# Reviewing edits to a minibinder against DsrE

The binder covers a surface of the Heliomicrobium sulfur reduction protein DsrE made of an exposed strand, the helix beside it and nearby loops. The 77-residue minibinder pairs its first strand with the target's strand and lays its first helix across the rest.

Target sequence: MRDFPAFLVTLSFDKSDENRVTVAFTFAVEALKKGHTAGLVLLIEGVRVAEQGHVDTIDIGAPFRPVKELLDEFLALGGKLYICAACLHHNHVENLMPEAIVITGPDIVDFYMNAKSVAQFN

Starting binder: MKEKLVFDFSMDDEGYLVVRLVNADGEPYTAAVAFDLSNEDDARALLEFMRLMLDHIDSGEIDPELEKAFQRRRRRS

The predicted pose of the binder on its target:
């Protein structure tokens, strides 16, 4: 049985759009801090975010925190990082961080249908 | 209620981060609110706005406080 996060973030961008990556993780971390469960689904180019080292250089400056820090905190607070399998193959991601959970299209639909709220970064 | 709160984050042609509350069909409930993330005051306003939005996600409904926040900061350009 798969756990369904109450707050779902979907993110279709990688470091080519540092603003949306930063805001997506900021929102997800803030939700966890408030006691919600949270999942972050990486789609399209966003799957590259889960490649080891990819986010290490993303820092858009105060008041935002560096994405590496946000990602580490997201995971430490129990956030779940999901990767679209089809998008992973298309983008040839090889060095996937071990915390990433690979899911399918039907899984993504299930997460969306079971979430209380969604923040979409498309 | 079958609707859930969906917060849509996009970028406009001028590089502003644009936030809307939308329904399951993608139709907006609220006017767009825009933030210039290169401007520190706007960036801090976005953080406050996100915290406000999180106060309401458990209800699964747009309440008057959230709706007022979107109207007070609606796009002016």
């Amino acid at each position: 049985m798969r756990d369904f996060p109450a707050f779902l973030v979907t993110l279709s961008f990688d470091k080519s759009d540092e603003n949306r990556v930063t805001v997506a993780f900021t929102f997800a971390v803030e939700a966890l801090k408030k006691g919600h469960t949270a999942g972050l689904v990486l789609l399209i180019e966003g799957v590259r975010v889960a490649e080891q080292g990819h986010v290490d250089t993303i820092d858009i400056g105060a008041p935002f925190r560096p994405v590496k820090e946000l990602l580490d905190e997201f995971l430490a607070l129990g956030g779940k990082l999901y990767i679209c399998a089809a998008c992973l193959h298309h983008n040839h991601v090889e060095n996937l961080m071990p915390e990433a959970i690979v899911i399918t299209g039907p899984d993504i639909v299930d997460f969306y249908m079971n979430a209380k709220s969604v923040a979409q970064f498309n | 209620m079958k609707e859930k709160l969906v917060f849509d984050f996009s970028m406009d042609d001028e590089g502003y981060l644009v936030v809307r509350l939308v329904n399951a069909d993608g139709e907006p409930y609220t006017a767009a609110v825009a933030f210039d993330l290169s401007n520190e005051d706007d960036a801090r306003a976005l953080l406050e706005f996100m915290r406000l939005m999180l106060d309401h996600i458990d209800s699964g409904e747009i309440d008057p406080e959230l709706e007022k926040a979107f109207q007070r900061r609606r796009r002016r350009s």

All structures and outcomes here are computed predictions, not measurements. Each mutant is made from the current lead, initially the starting binder, and its edits are kept only if it becomes the new lead.

## Phenylalanine 7 to isoleucine, leucine 17 to valine

All told, this mutant is predicted to bind about as well as the starting design. Binder Ile7 keeps the phenylalanine's contacts with target Phe27 and Ala119, and its backbone bonds to Val118 and Gln120. On the binder's second strand, Val17 loses target Val23 and only grazes Asn19.

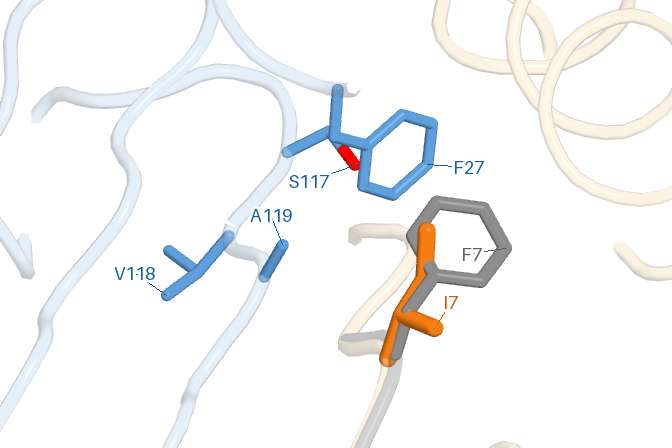
Phenylalanine 7 to isoleucine beside target Phe27, Ser117, Val118 and Ala119, with the old side chain gray, the new one orange and target residues blue. Throughout, dashed lines are the polar contacts of just the one model drawn; only those that persist from model to model count as bonds in the text.

## Arginine 72 to lysine

Against the current lead, this edit is modelled as equivalent. The position lies in the binder's second helix, where neither side chain makes lasting contact with the target.

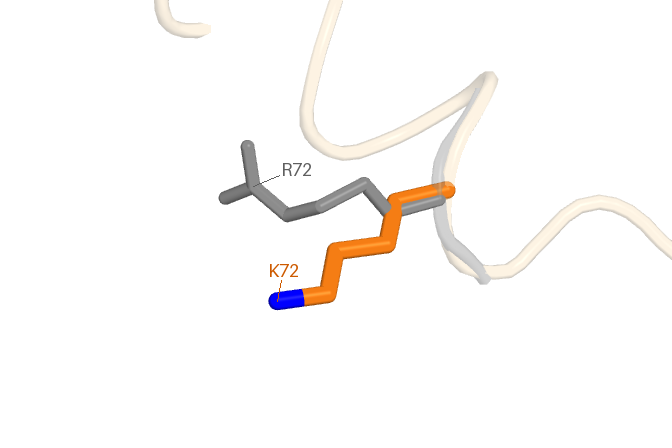
Arginine 72 to lysine, with no target residue near enough to draw.

## Arginine 44 to glutamine, leucine 46 to methionine

With these first-helix edits, the binder is expected to engage the target much as before. Binder Gln44 only brushes target Pro63, where arginine rested, while Met46 keeps target Val23 and adds Phe64. The changes may offset each other, or both may matter little.

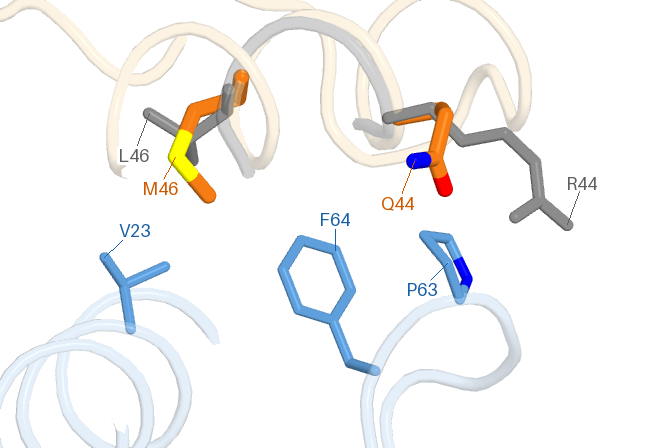
Arginine 44 to glutamine and leucine 46 to methionine near target Val23, Pro63 and Phe64.

## Aspartate 8 to asparagine, aspartate 58 to glutamate

This mutant is predicted to bind better, and it becomes the current lead. Binder Asn8 stays against target Gln120 but moves its hydrogen bond to Asn122, with which binder Phe9 gains a backbone bond. In the loop after the first helix, the longer Glu58 trades a salt bridge with target Lys116 for packing and a hydrogen bond with His36. Either edit could be responsible.

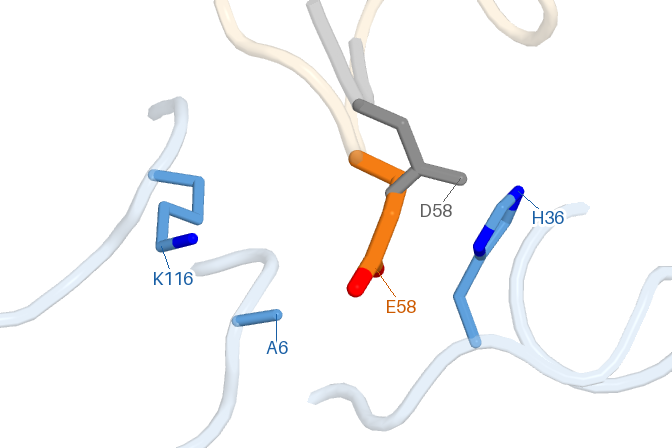
Aspartate 58 to glutamate near target Ala6, His36 and Lys116.

## Aspartate 55 to glutamate

With this edit applied, predicted binding is maintained. Binder Asp55, late in the first helix, only skims target Lys34 in the current lead, and Glu55 makes no persistent contact, so there seems little to lose.

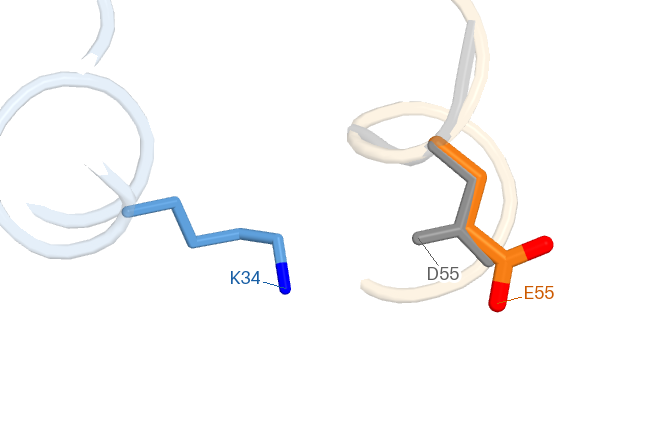
Aspartate 55 to glutamate near target Lys34.

## Leucine 37 to tyrosine

Predicted binding suffers with this loop edit. Binder Leu37 rests against target Asn19 and Phe64, whereas tyrosine keeps Asn19 but exchanges Phe64 for Val23. The larger, more polar ring probably fits this corner less well than leucine.

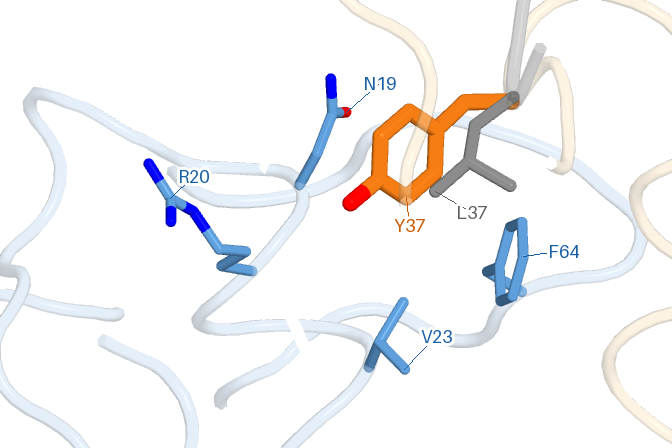
Leucine 37 to tyrosine among target Asn19, Arg20, Val23 and Phe64.

## Methionine 11 to isoleucine

Overall, this mutant is computed to bind much like the current lead. Both side chains, at the end of the binder's first strand, lean on target Arg20, which suggests that either nonpolar shape serves.

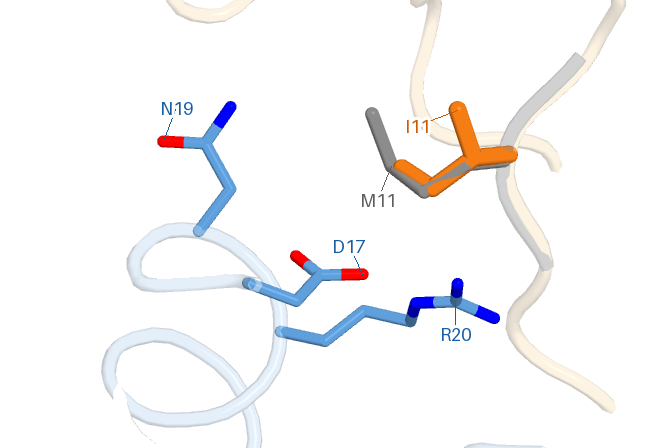
Methionine 11 to isoleucine near target Asp17, Asn19 and Arg20.

## Lysine 4 to histidine, leucine 17 to tyrosine

Compared with the current lead, this mutant is predicted to be far worse. Binder Lys4 hydrogen-bonds to the backbone of target Tyr112, Met113 and Ala115, and histidine loses the Met113 bond. Binder Tyr17 leaves target Val23 and forms hydrogen bonds with Asp17 and the Arg20 backbone. Both bonds to target Asn122 also disappear. Lysine's flexible, charged tip may suit that cluster of carbonyls better, or tyrosine may crowd the strand pairing; the mutant cannot separate the two.

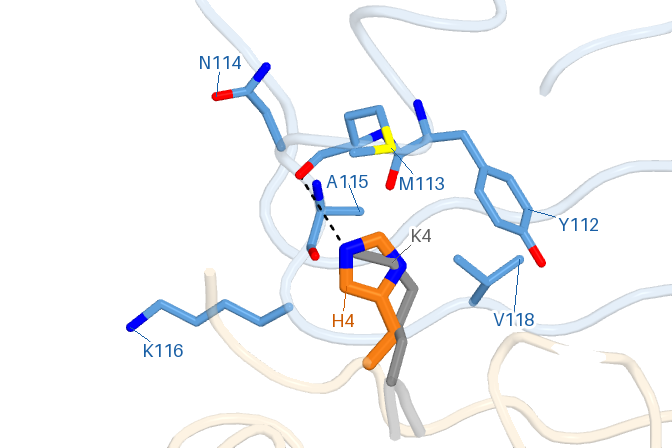
Lysine 4 to histidine beside target Tyr112 through Lys116 and Val118.

## Valine 22 to threonine

The edited binder is expected to bind as readily as before. Binder Val22, on the second strand, makes only glancing contact with target Gln120, and the similarly sized threonine makes none that lasts.

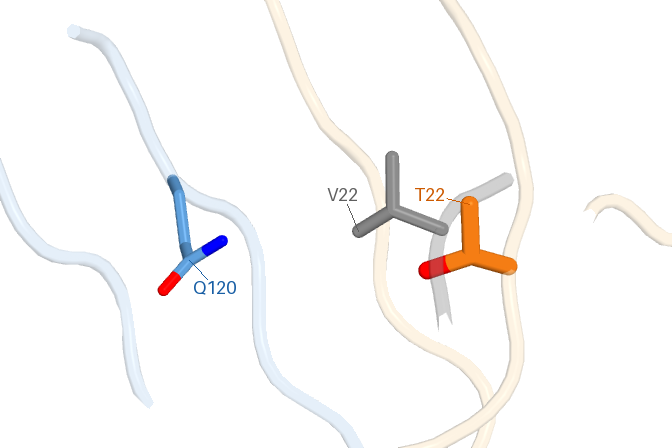
Valine 22 to threonine near target Gln120.

## Phenylalanine 7 to leucine, phenylalanine 9 to isoleucine

These edits are predicted to leave the binder less able to bind. Both positions keep their backbone bonds, and binder Leu7 touches target Phe27 and Ala119. Binder Ile9 retains target Phe121 and adds Ala119, but no longer reaches Val23 or Phe27. Removing both rings may leave the space between the target's strand and helix underfilled.

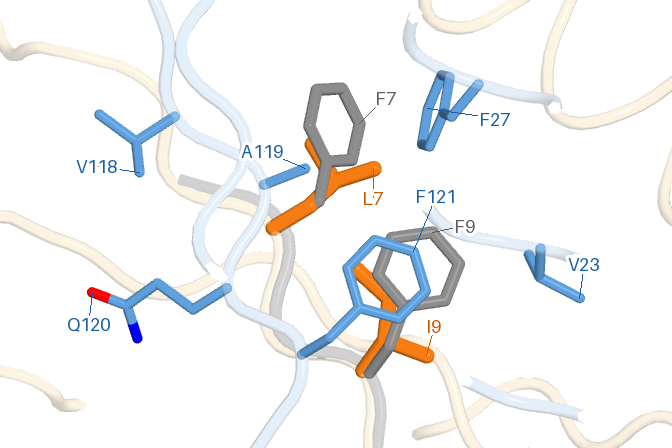
Phenylalanine 7 to leucine and phenylalanine 9 to isoleucine against target Val23, Phe27 and Val118 through Phe121.

## Phenylalanine 9 to arginine

With this edit, modelled binding is greatly reduced and the binder shifts on the target. Binder Phe9 sits among target Val23, Phe27 and Phe121. Arginine abandons them and the backbone bonds to Gln120 and Asn122, forming a salt bridge with target Asp17 close to the like-charged Arg20. The hydrophobic pocket probably cannot accommodate a charge.

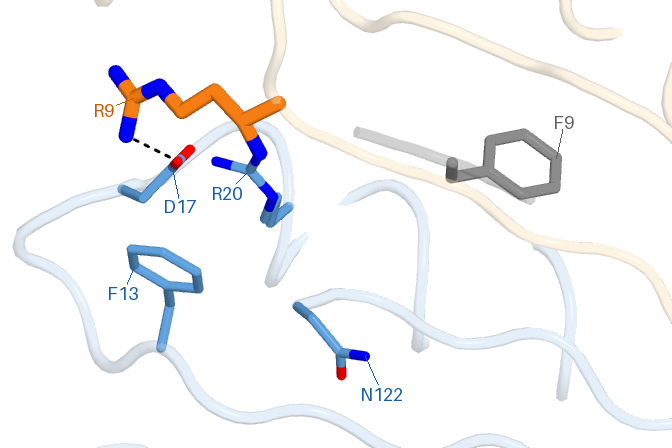
Phenylalanine 9 to arginine, with the old binder laid onto the new pose, near target Phe13, Asp17, Arg20 and Asn122.

## Leucine 54 to alanine

Predicted binding improves here, and this mutant becomes the current lead. Binder Leu54, in the first helix, touches target Phe27, Glu30, Ala31 and Lys34. Alanine keeps only Glu30 and Lys34, but its backbone bonds to His36, and binder Asp55 now lies against target Lys34. The smaller side chain plausibly lets the helix settle closer.

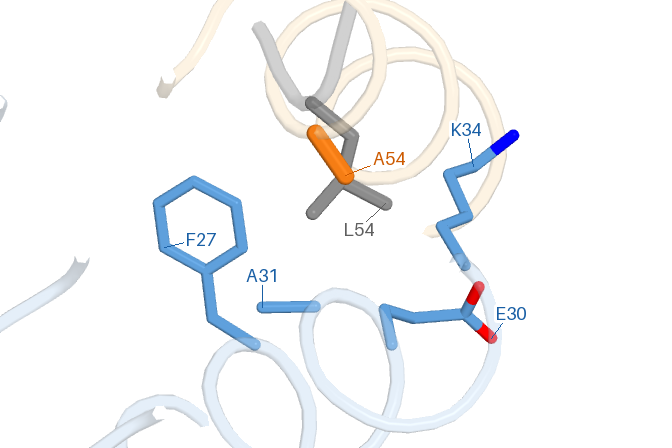
Leucine 54 to alanine beside target Phe27, Glu30, Ala31 and Lys34.

## Leucine 46 to methionine, aspartate 55 to glutamate

Taken together, these edits make no real difference to predicted binding. Binder Met46 touches target Val23 and Phe64, as leucine does in the current lead, and Glu55 preserves aspartate's salt bridge with target Lys34. Each retains the chemistry of the residue it replaces.

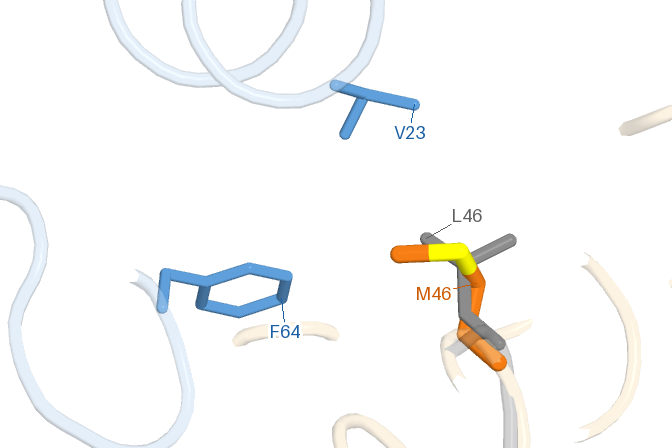
Leucine 46 to methionine beside target Val23 and Phe64.

## Phenylalanine 9 to isoleucine

This mutant is modelled as level with the current lead. Binder Ile9 loses target Val23 and Phe27, keeps Ala119 and Phe121, and adds a backbone bond to Asn122. The earlier paired loss may therefore reflect leucine at binder position 7 or the removal of both rings, although the lead has since gained Ala54.

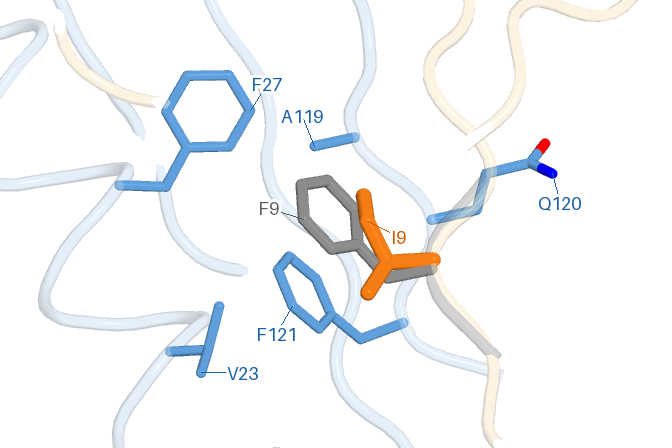
Phenylalanine 9 to isoleucine among target Val23, Phe27 and Ala119 through Phe121.

## Leucine 5 to isoleucine

With this first-strand edit, the binder is expected to hold the target as before. Binder Ile5 loses leucine's contact with target Ser117 and its backbone bond to Lys116, but stays paired with Val118, which appears to be enough.

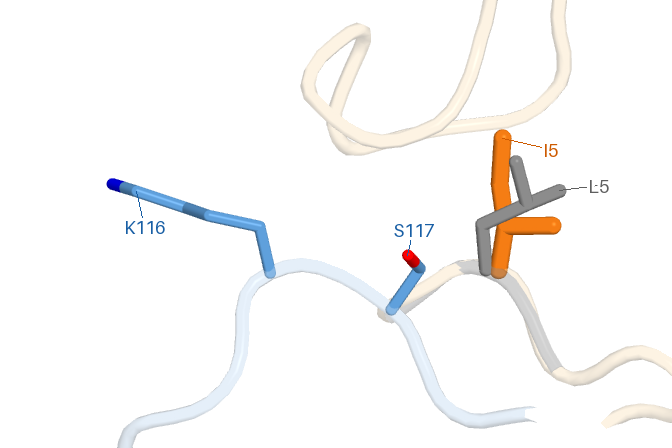
Leucine 5 to isoleucine near target Lys116 and Ser117.

## Aspartate 63 to threonine

This edit is predicted to leave the binder just as able to bind. It removes a charge from a binder loop where neither residue holds any contact with the target.

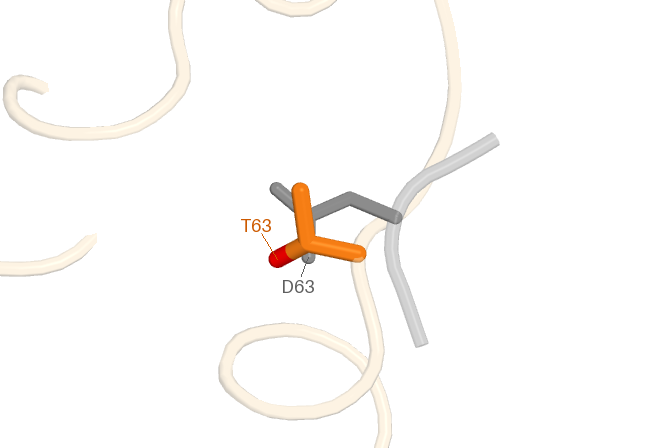
Aspartate 63 to threonine, with no target residue within drawing range.

## Methionine 50 to isoleucine

With this edit, computed binding is enhanced, and the mutant becomes the current lead. In the first helix, binder Ile50 keeps methionine's contacts with target Thr26 and Phe27 and exchanges Val23 for Glu30. Binder Ile57 also gains target Phe27. A shorter, branched side chain may seat the helices together more snugly.

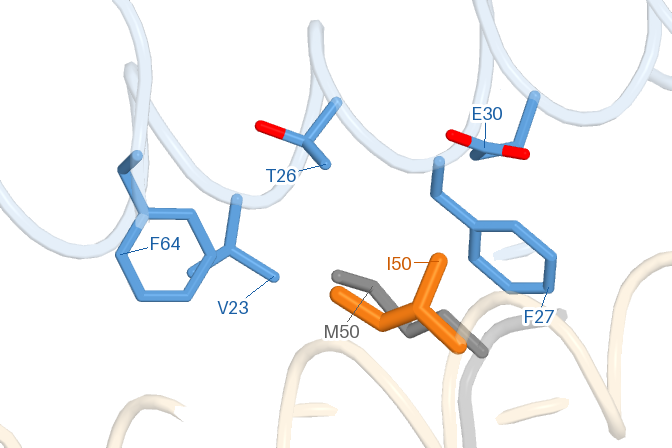
Methionine 50 to isoleucine among target Val23, Thr26, Phe27, Glu30 and Phe64.

## Aspartate 13 to serine, arginine 51 to serine

Predicted binding falls for this mutant. Binder position 13, in a loop, stays clear of the target either way. Binder Arg51 lies along target Glu30, while serine hydrogen-bonds to Glu30 and Lys34. Losing a long, positive side chain beside an acid may outweigh those bonds, though an indirect effect of Ser13 is possible.

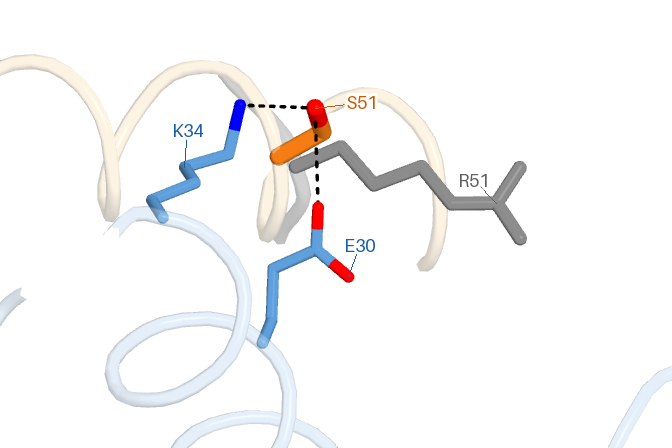
Arginine 51 to serine near target Glu30 and Lys34.

## The final design and what the target wants

The best design carries four edits: aspartate 8 to asparagine, methionine 50 to isoleucine, leucine 54 to alanine and aspartate 58 to glutamate. It is predicted to bind far better than the start, with a confidently modelled interface.

Final binder: MKEKLVFNFSMDDEGYLVVRLVNADGEPYTAAVAFDLSNEDDARALLEFIRLMADHIESGEIDPELEKAFQRRRRRS

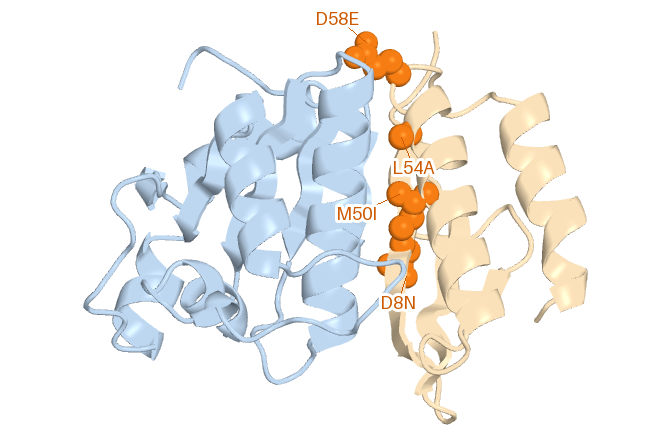
The final complex, with the target pale blue, the binder pale orange and side chains that differ from the start as orange spheres.

The predictions favor a binder strand paired with target Val118 and Gln120, with hydrophobic side chains at binder positions 7 and 9 facing target Phe27, Ala119 and Phe121. Phenylalanine serves at both, and isoleucine is tolerated at either in separate mutants. Binder Lys4, bonding to the target backbone around Met113, and Leu17, beside target Val23, are worth keeping, though their joint replacement leaves their individual roles uncertain.

Along the target's helix, the models favor compact side chains: isoleucine at binder position 50 and alanine at 54. They tentatively favor binder Arg51 beside target Glu30 and, as a pair, binder Asn8 and Glu58 reaching target Asn122 and His36. Binder Leu37 suits the patch at target Phe64, and position 46 accepts leucine or methionine there.

The predictions argue against a charge like arginine at binder position 9, tyrosine at 37 and replacing both strand phenylalanines at once. New polar bonds do not reliably make up for lost packing, and the edits tried away from the interface, at binder positions 63 and 72, offer no predicted gain.